The target was a DNA-binding protein with this sequence: MRPFLTSDDVMAITGYSRSQAYLIISELNRELEKQGYMTRRGCVPSRFFCKKYFVDEDQVEEVLTCNTVLAQSAAPI

The starting binder was a nanobody, numbered sequentially along its chain: QVQLVESGGGLVQAGGSLRLSCAASGSISSFFYMGWYRQAPGKQRELVAAINKFGKINYADSVKGRFTLSRDNAKNTVYLQMNSLKPEDTAVYYCNVGPISSYWGQGTQVTVSS

Here is the predicted structure of the unmutated complex.
């Protein structure tokens, strides 16, 4: 399990646009800050995301792994 | 962009049942998260039940076994079947699609009389 999710990761998991993915990350980080955690703009702890939206960590890894494989196949070097 | 239409609220006696509906303007299979929150006077808004795009459902402990969340992808609608209603279930019930919290319905009042 990657420790943090970026906007690209959130797009892959949710199917939302990049701008919507940034809004999600910003909202989750705002909630973390209210709980006293330090946050970083542009990413969110993966376990917090999974807990908030009741997603299995295995499902997240499956989606992100499959998306990475497809991207490598579609982008010749 | 997203429009939410809530219905099914009302007045019911304790022990009774209500079914809430929330119809969305977009395909609900394209929303990551859809569900219901409620807010009673003087209390914070709390999660009641929600379903994610993978079909996993999360219920608040206070409603487990009494409320059932379901969805109909063909109608872009999420339903909340509320059984064995108690006066403490009295609240305004809000539909939310997300995880973008700016997409909230206007709410439907549920009142459970003793």
């Amino acid at each position: 399990m990657r420790p943090f999710l970026t906007s690209d990761d959130v797009m892959a998991i949710t199917g939302y646009s990049r701008s919507q993915a940034y809004l999600i990350i910003s909202e989750l980080n705002r909630e973390l800050e209210k709980q006293g955690y330090m946050t970083r703009r542009g990413c969110v702890p993966s376990r917090f995301f999974c807990k908030k939206y009741f997603v299995d960590e295995d499902q997240v890894e499956e989606v992100l792994t499959c998306n990475t494989v497809l991207a490598q196949s579609a982008a010749p070097i | 962009q997203v429009q939410l239409v809530e219905s099914g609220g009302g007045l019911v006696q304790a022990g009774g049942s209500l079914r809430l509906s929330c119809a969305a303007s977009g395909s609900i299979s394209s929303f990551f998260y859809m569900g219901w929150y409620r807010q009673a006077p003087g209390k914070q808004r709390e999660l009641v039940a929600a379903i994610n795009k993978f079909g996993k459902i999360n219920y608040a402990d206070s409603v487990k076994g009494r409320f059932t969340l379901s969805r109909d992808n063909a109608k872009n609608t999420v339903y909340l079947q509320m059984n064995s209603l108690k006066p403490e279930d009295t609240a305004v019930y809000y539909c939310n699609v997300g995880p973008i919290s700016s997409y909230w319905g206007q709410g439907t009042q549920v009142t459970v009389s003793s």

Nothing here was measured, and every structure and outcome is a computed prediction.

## Mutant 1: I57V

I57V left predicted binding about level with the starting design. Neither isoleucine nor the smaller valine held a steady target contact at this CDR2 position, so the missing methyl group probably mattered little. Binder I100 picked up a contact with target L23, but the starting design remained the incumbent, the best design so far.

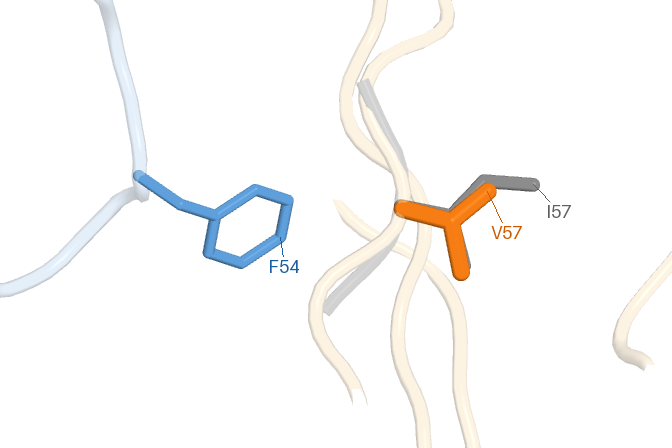
I57V near target F54, with the old side chain in gray, the new one in orange and target residues in blue. Dashes in these pictures mark polar contacts in a single prediction; the description keeps to bonds found in a majority of the models.

## Mutant 2: P99Q

The P99Q mutant was expected to bind more tightly than the incumbent. In CDR3, proline had rested against target Y16, I24 and Y53. Glutamine kept the Y53 contact and hydrogen-bonded to the backbone of target K52, which proline's side chain cannot do. That polar reach, or a freer loop backbone, may have outweighed the lost hydrophobic contacts. P99Q was carried forward.

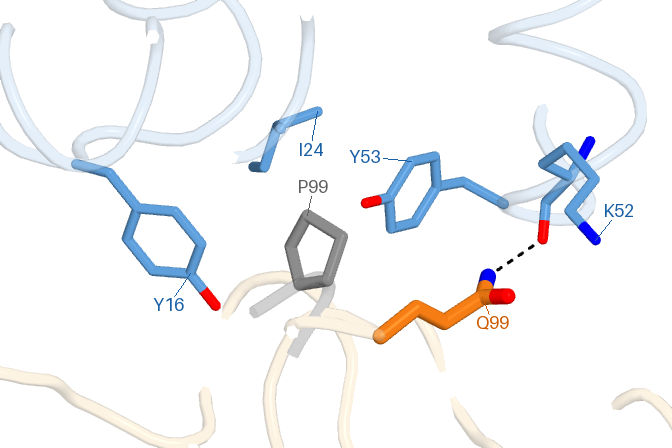
P99Q with target Y16, I24, K52 and Y53.

## Mutant 3: G98M

For G98M, the prediction was a large loss of affinity. The backbone of this CDR3 glycine had hydrogen-bonded to target Y53, whereas the methionine mutant could not be placed reliably on the target. Glycine allows close approaches and unusual backbone angles, and a side chain may have interfered with either.

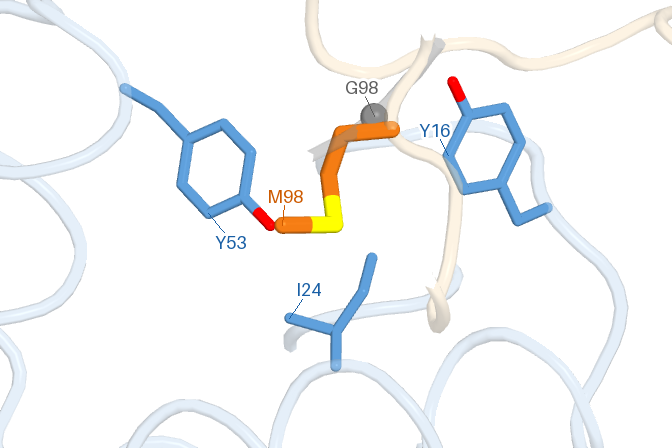
G98M laid onto the earlier design's pose, with target Y16, I24 and Y53.

## Mutant 4: S29Y

In silico, affinity declined with S29Y. The CDR1 serine had only grazed target Y16, and tyrosine merely brushed target Q20. The binder shifted, gaining some contacts while its N52 lost a hydrogen bond to the backbone of target Y53. The large ring apparently disturbed the fit without finding a useful surface of its own.

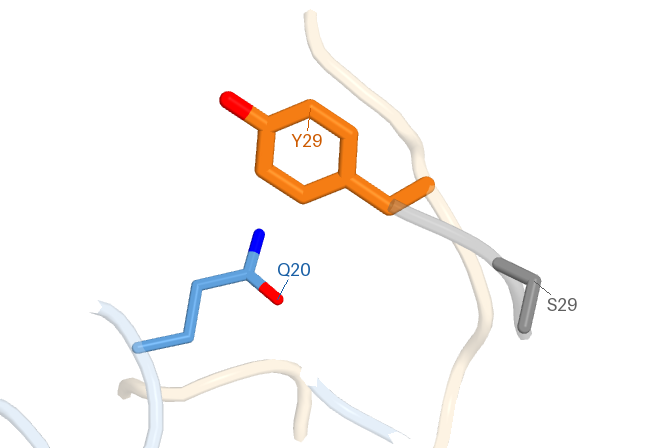
S29Y with target Q20.

## Mutant 5: N52M

Computed binding was far weaker for N52M. In CDR2, asparagine had hydrogen-bonded to the backbone of target Y53 and F54 and touched target V55. With methionine, no dependable binding arrangement emerged. An exposed stretch of backbone favors a polar partner, and methionine has no amide to offer it.

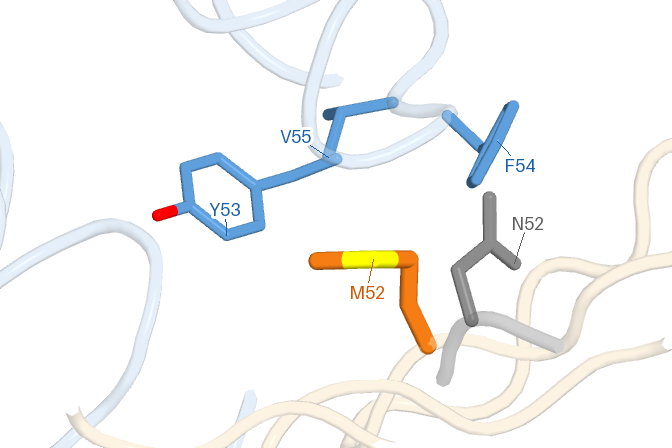
N52M with target Y53, F54 and V55.

## Mutant 6: G98K

G98K was a predicted step back from the incumbent. Lysine lay against target Y53, but glycine's backbone hydrogen bond to that residue was gone. The binder moved, and its F32 lost contact with target Y16 and F49. The setback was milder than with methionine, yet both results suggested that this position had little room for a long side chain.

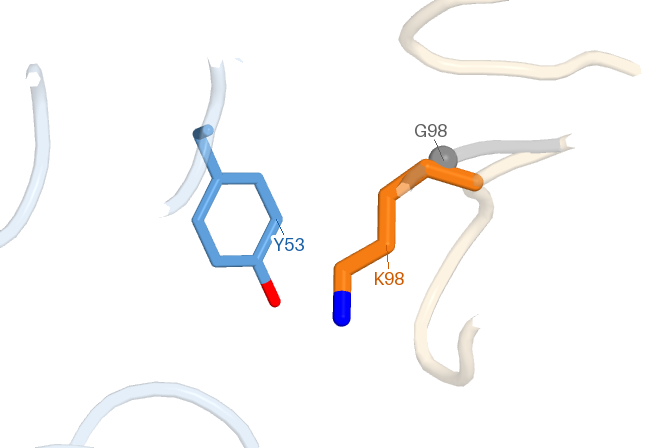
G98K with target Y53, the old binder laid onto the new pose.

## Mutant 7: K56R

The K56R mutant was expected to hold the target more firmly than the incumbent. The CDR2 lysine had touched target F54 and formed a salt bridge with target D56. Arginine kept the bridge and also nestled against D56, perhaps because its broad guanidinium group suits a carboxylate. The pose shifted too, letting binder K53 hydrogen-bond to the backbone of target T14, so the benefit may not have been purely local. K56R joined P99Q in the incumbent.

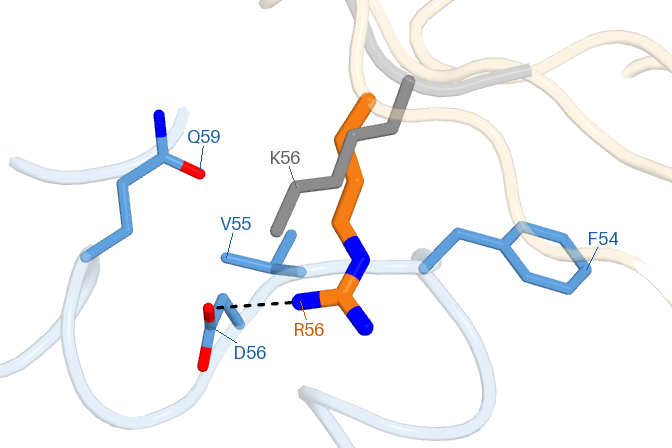
K56R with target F54, V55, D56 and Q59.

## Mutant 8: Q99W

Q99W pointed to a steep drop in predicted affinity. In the incumbent's current pose, glutamine lay against target Y16 and bonded through its backbone to target Y53. Tryptophan did neither and met target Q20 instead. Neighboring binder I100 lost its contacts with target Q20 and I24 and its hydrogen bond to target Y53. The indole was probably too bulky for a site that had accommodated proline and glutamine.

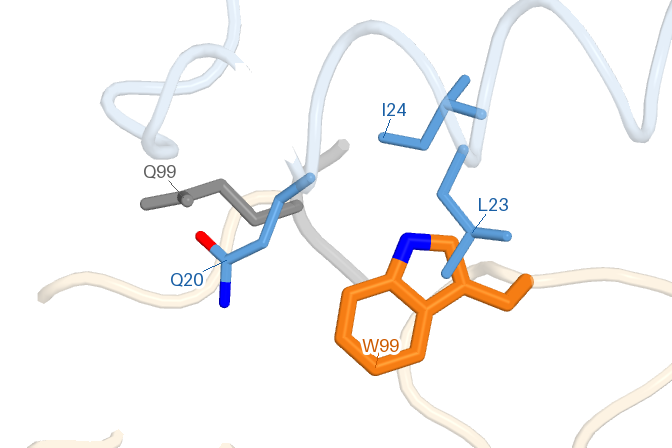
Q99W with target Q20, L23 and I24, the old binder laid onto the new pose.

## Mutant 9: Y33F

Modelled affinity fell with Y33F. Both rings at this CDR1 position sat against target Y53 and F54, so the local contacts did not explain the decline. The binder did shift, separating its F32 from target V55 and breaking the bond between its K53 and target T14. The tyrosine hydroxyl may have helped set the orientation indirectly.

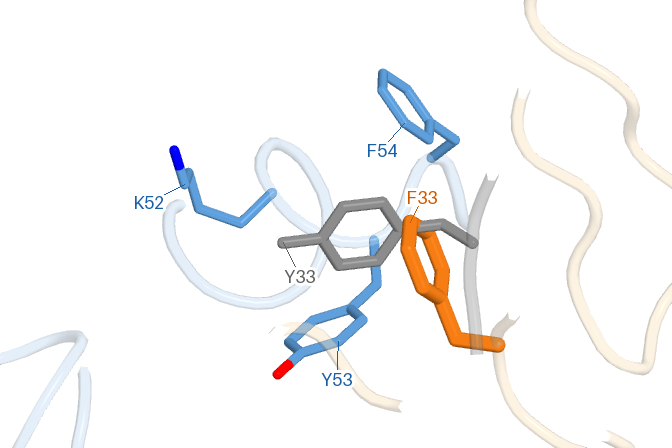
Y33F with target K52, Y53 and F54.

## Mutant 10: Y33I and I100V

Y33I and I100V together gave much weaker computed binding, and no trustworthy pose. Binder Y33 had met target Y53 and F54, while I100 in CDR3 had covered helical target residues Q20, L23 and I24 and bonded through its backbone to target Y53. Losing an aromatic ring and shortening a hydrophobic side chain could each have hurt, but their effects could not be separated.

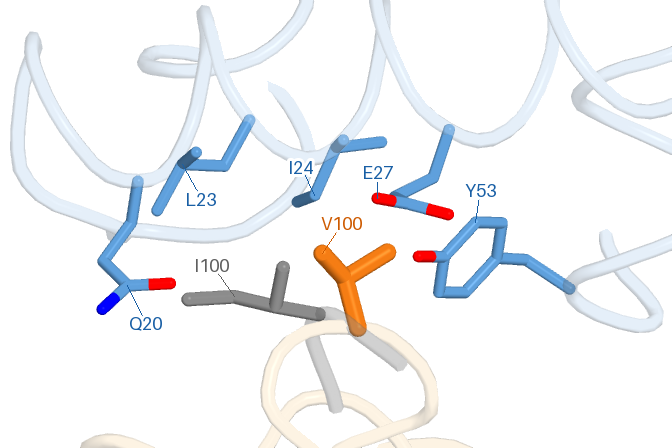
I100V with target Q20, L23, I24, E27 and Y53.

## Mutant 11: I100T

I100T was a major predicted regression from the incumbent. Threonine retained only target L23, giving up Q20, I24 and the backbone hydrogen bond to target Y53. Binder Q99 also came away from target Y16. Shorter and more polar than isoleucine, threonine was probably a poor cover for this largely hydrophobic helix face.

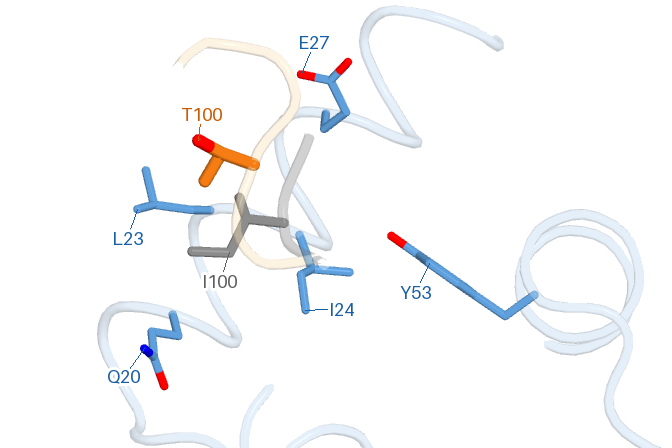
I100T with target Q20, L23, I24, E27 and Y53.

## Mutant 12: K53S

The K53S mutant was expected to bind far less well than the incumbent. The CDR2 lysine had hydrogen-bonded to the backbone of target T14, at the end of a helix, while serine made no lasting contact. Carbonyls at a helix end often welcome a positive charge, and serine lacked both lysine's charge and its reach.

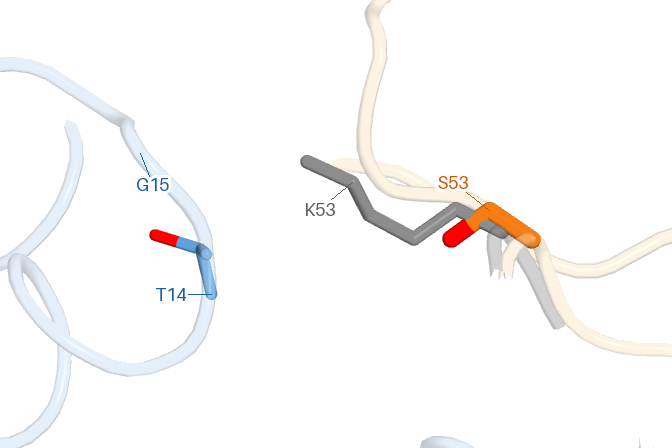
K53S with target T14 and G15.

## Mutant 13: K53Y

The forecast for K53Y was a heavy loss of affinity. Tyrosine traded lysine's bond to target T14 for one to the backbone of target I13, and touched target I13 and I77. The binder moved, and its R56, Q99 and I100 each lost an interaction. Reach and hydrogen bonding alone thus seemed insufficient. Taken with serine, this suggested a preference for a flexible, positively charged side chain.

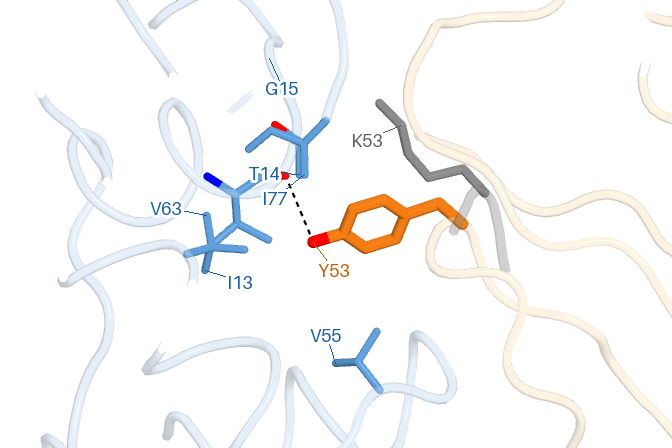
K53Y with target I13, T14, G15, V55, V63 and I77.

## Mutant 14: F54Y and N58I

In silico, affinity improved with the CDR2 pair F54Y and N58I. Binder F54 had touched target Q59, whereas tyrosine hydrogen-bonded to the backbone of target I13 and T14 and leaned on target Q72. At binder position 58, isoleucine kept asparagine's contact with target F54, offering that ring a more hydrophobic partner. Binder R56 exchanged its salt bridge with target D56 for a hydrogen bond to the backbone of target F54. Either mutation could have helped, and neither was tried alone. Both were carried forward.

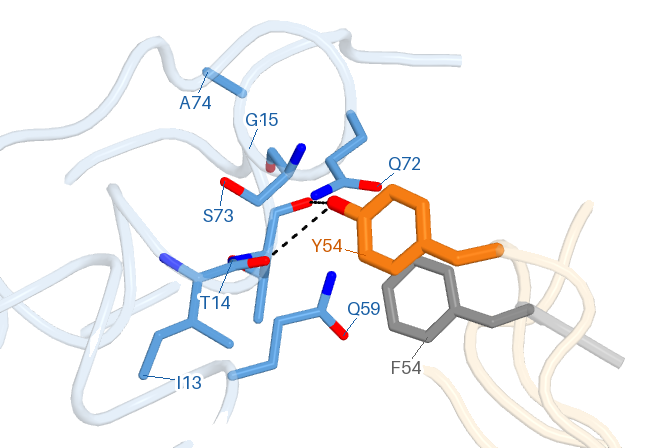
F54Y with target I13, T14, G15, Q59, Q72, S73 and A74.

## Mutant 15: S30T and N52D

Computed binding was sharply weaker for S30T with N52D, and the complex had no convincing arrangement. Binder S30 in CDR1 had held no steady target contact, while N52 had hydrogen-bonded to the backbone of target F54. Aspartate, like methionine earlier, cannot donate a hydrogen bond as asparagine does. That made N52D the likelier cause, although a contribution from S30T could not be excluded.

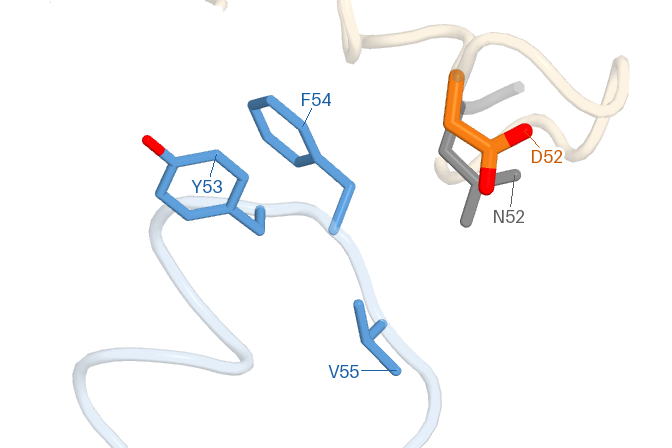
N52D with target Y53, F54 and V55.

## Mutant 16: Y33W

Y33W fell far behind the incumbent in predicted binding. Tyrosine had fitted against target Y53 and F54, but the tryptophan mutant could not be positioned with any certainty. Its larger ring system may have crowded the site. Since phenylalanine had also fared worse, aromatic character alone seemed not to be enough.

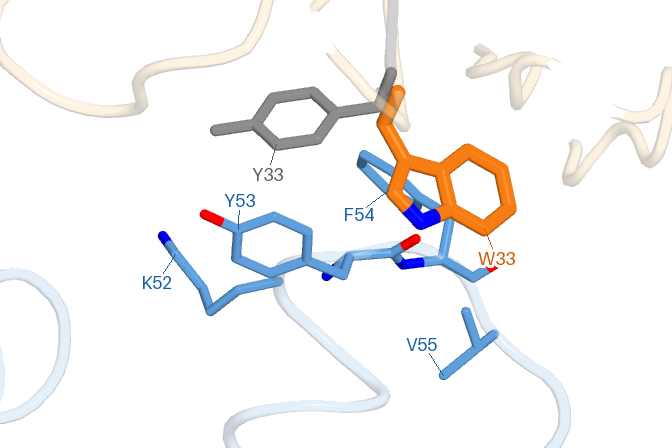
Y33W laid onto the earlier design's pose, with target K52, Y53, F54 and V55.

## The final design

The best design was mutant 14, carrying F54Y, K56R, N58I and P99Q. It was predicted to bind far better than the starting nanobody, although confidence in its modelled interface was only moderate.

Its sequence was: QVQLVESGGGLVQAGGSLRLSCAASGSISSFFYMGWYRQAPGKQRELVAAINKYGRIIYADSVKGRFTLSRDNAKNTVYLQMNSLKPEDTAVYYCNVGQISSYWGQGTQVTVSS

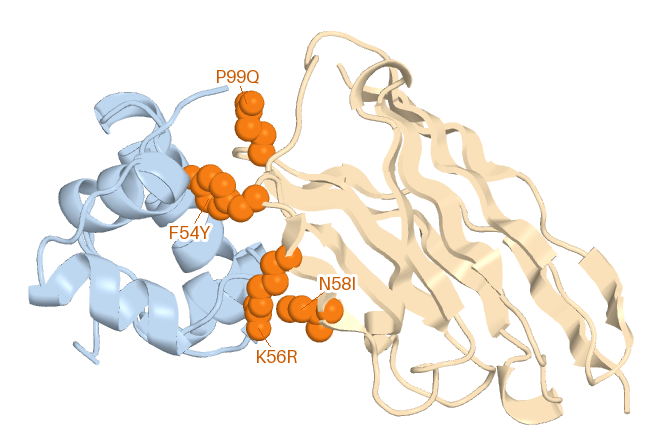
The final complex, with the target in pale blue, the binder in pale orange and side chains that differ from the start as orange spheres.

The predictions favored aromatic and hydrophobic cover for the target's exposed rings. Binder F32, never mutated, lay against target T14, Y16, Y53 and V55. Binder Y33 met target Y53 and F54, with tyrosine preferred over the alternatives tried, and binder L47, A50 and I58 also surrounded target F54. In CDR3, the favored arrangement was glycine at 98, glutamine at 99 and isoleucine at 100, the last covering target Q20, L23 and I24.

They also favored hydrogen-bond donors facing the target's backbone. Binder N52 and R56 served target F54, with arginine also resting against target D56. Binder K53 served target T14, and binder Y54, supported only in combination with I58, reached target I13 and T14.

The changes to avoid, by these predictions, were added bulk at binder positions 29, 33 and 98, tryptophan at 99, a shorter polar residue at 100, and loss of the amide at 52 or the lysine at 53.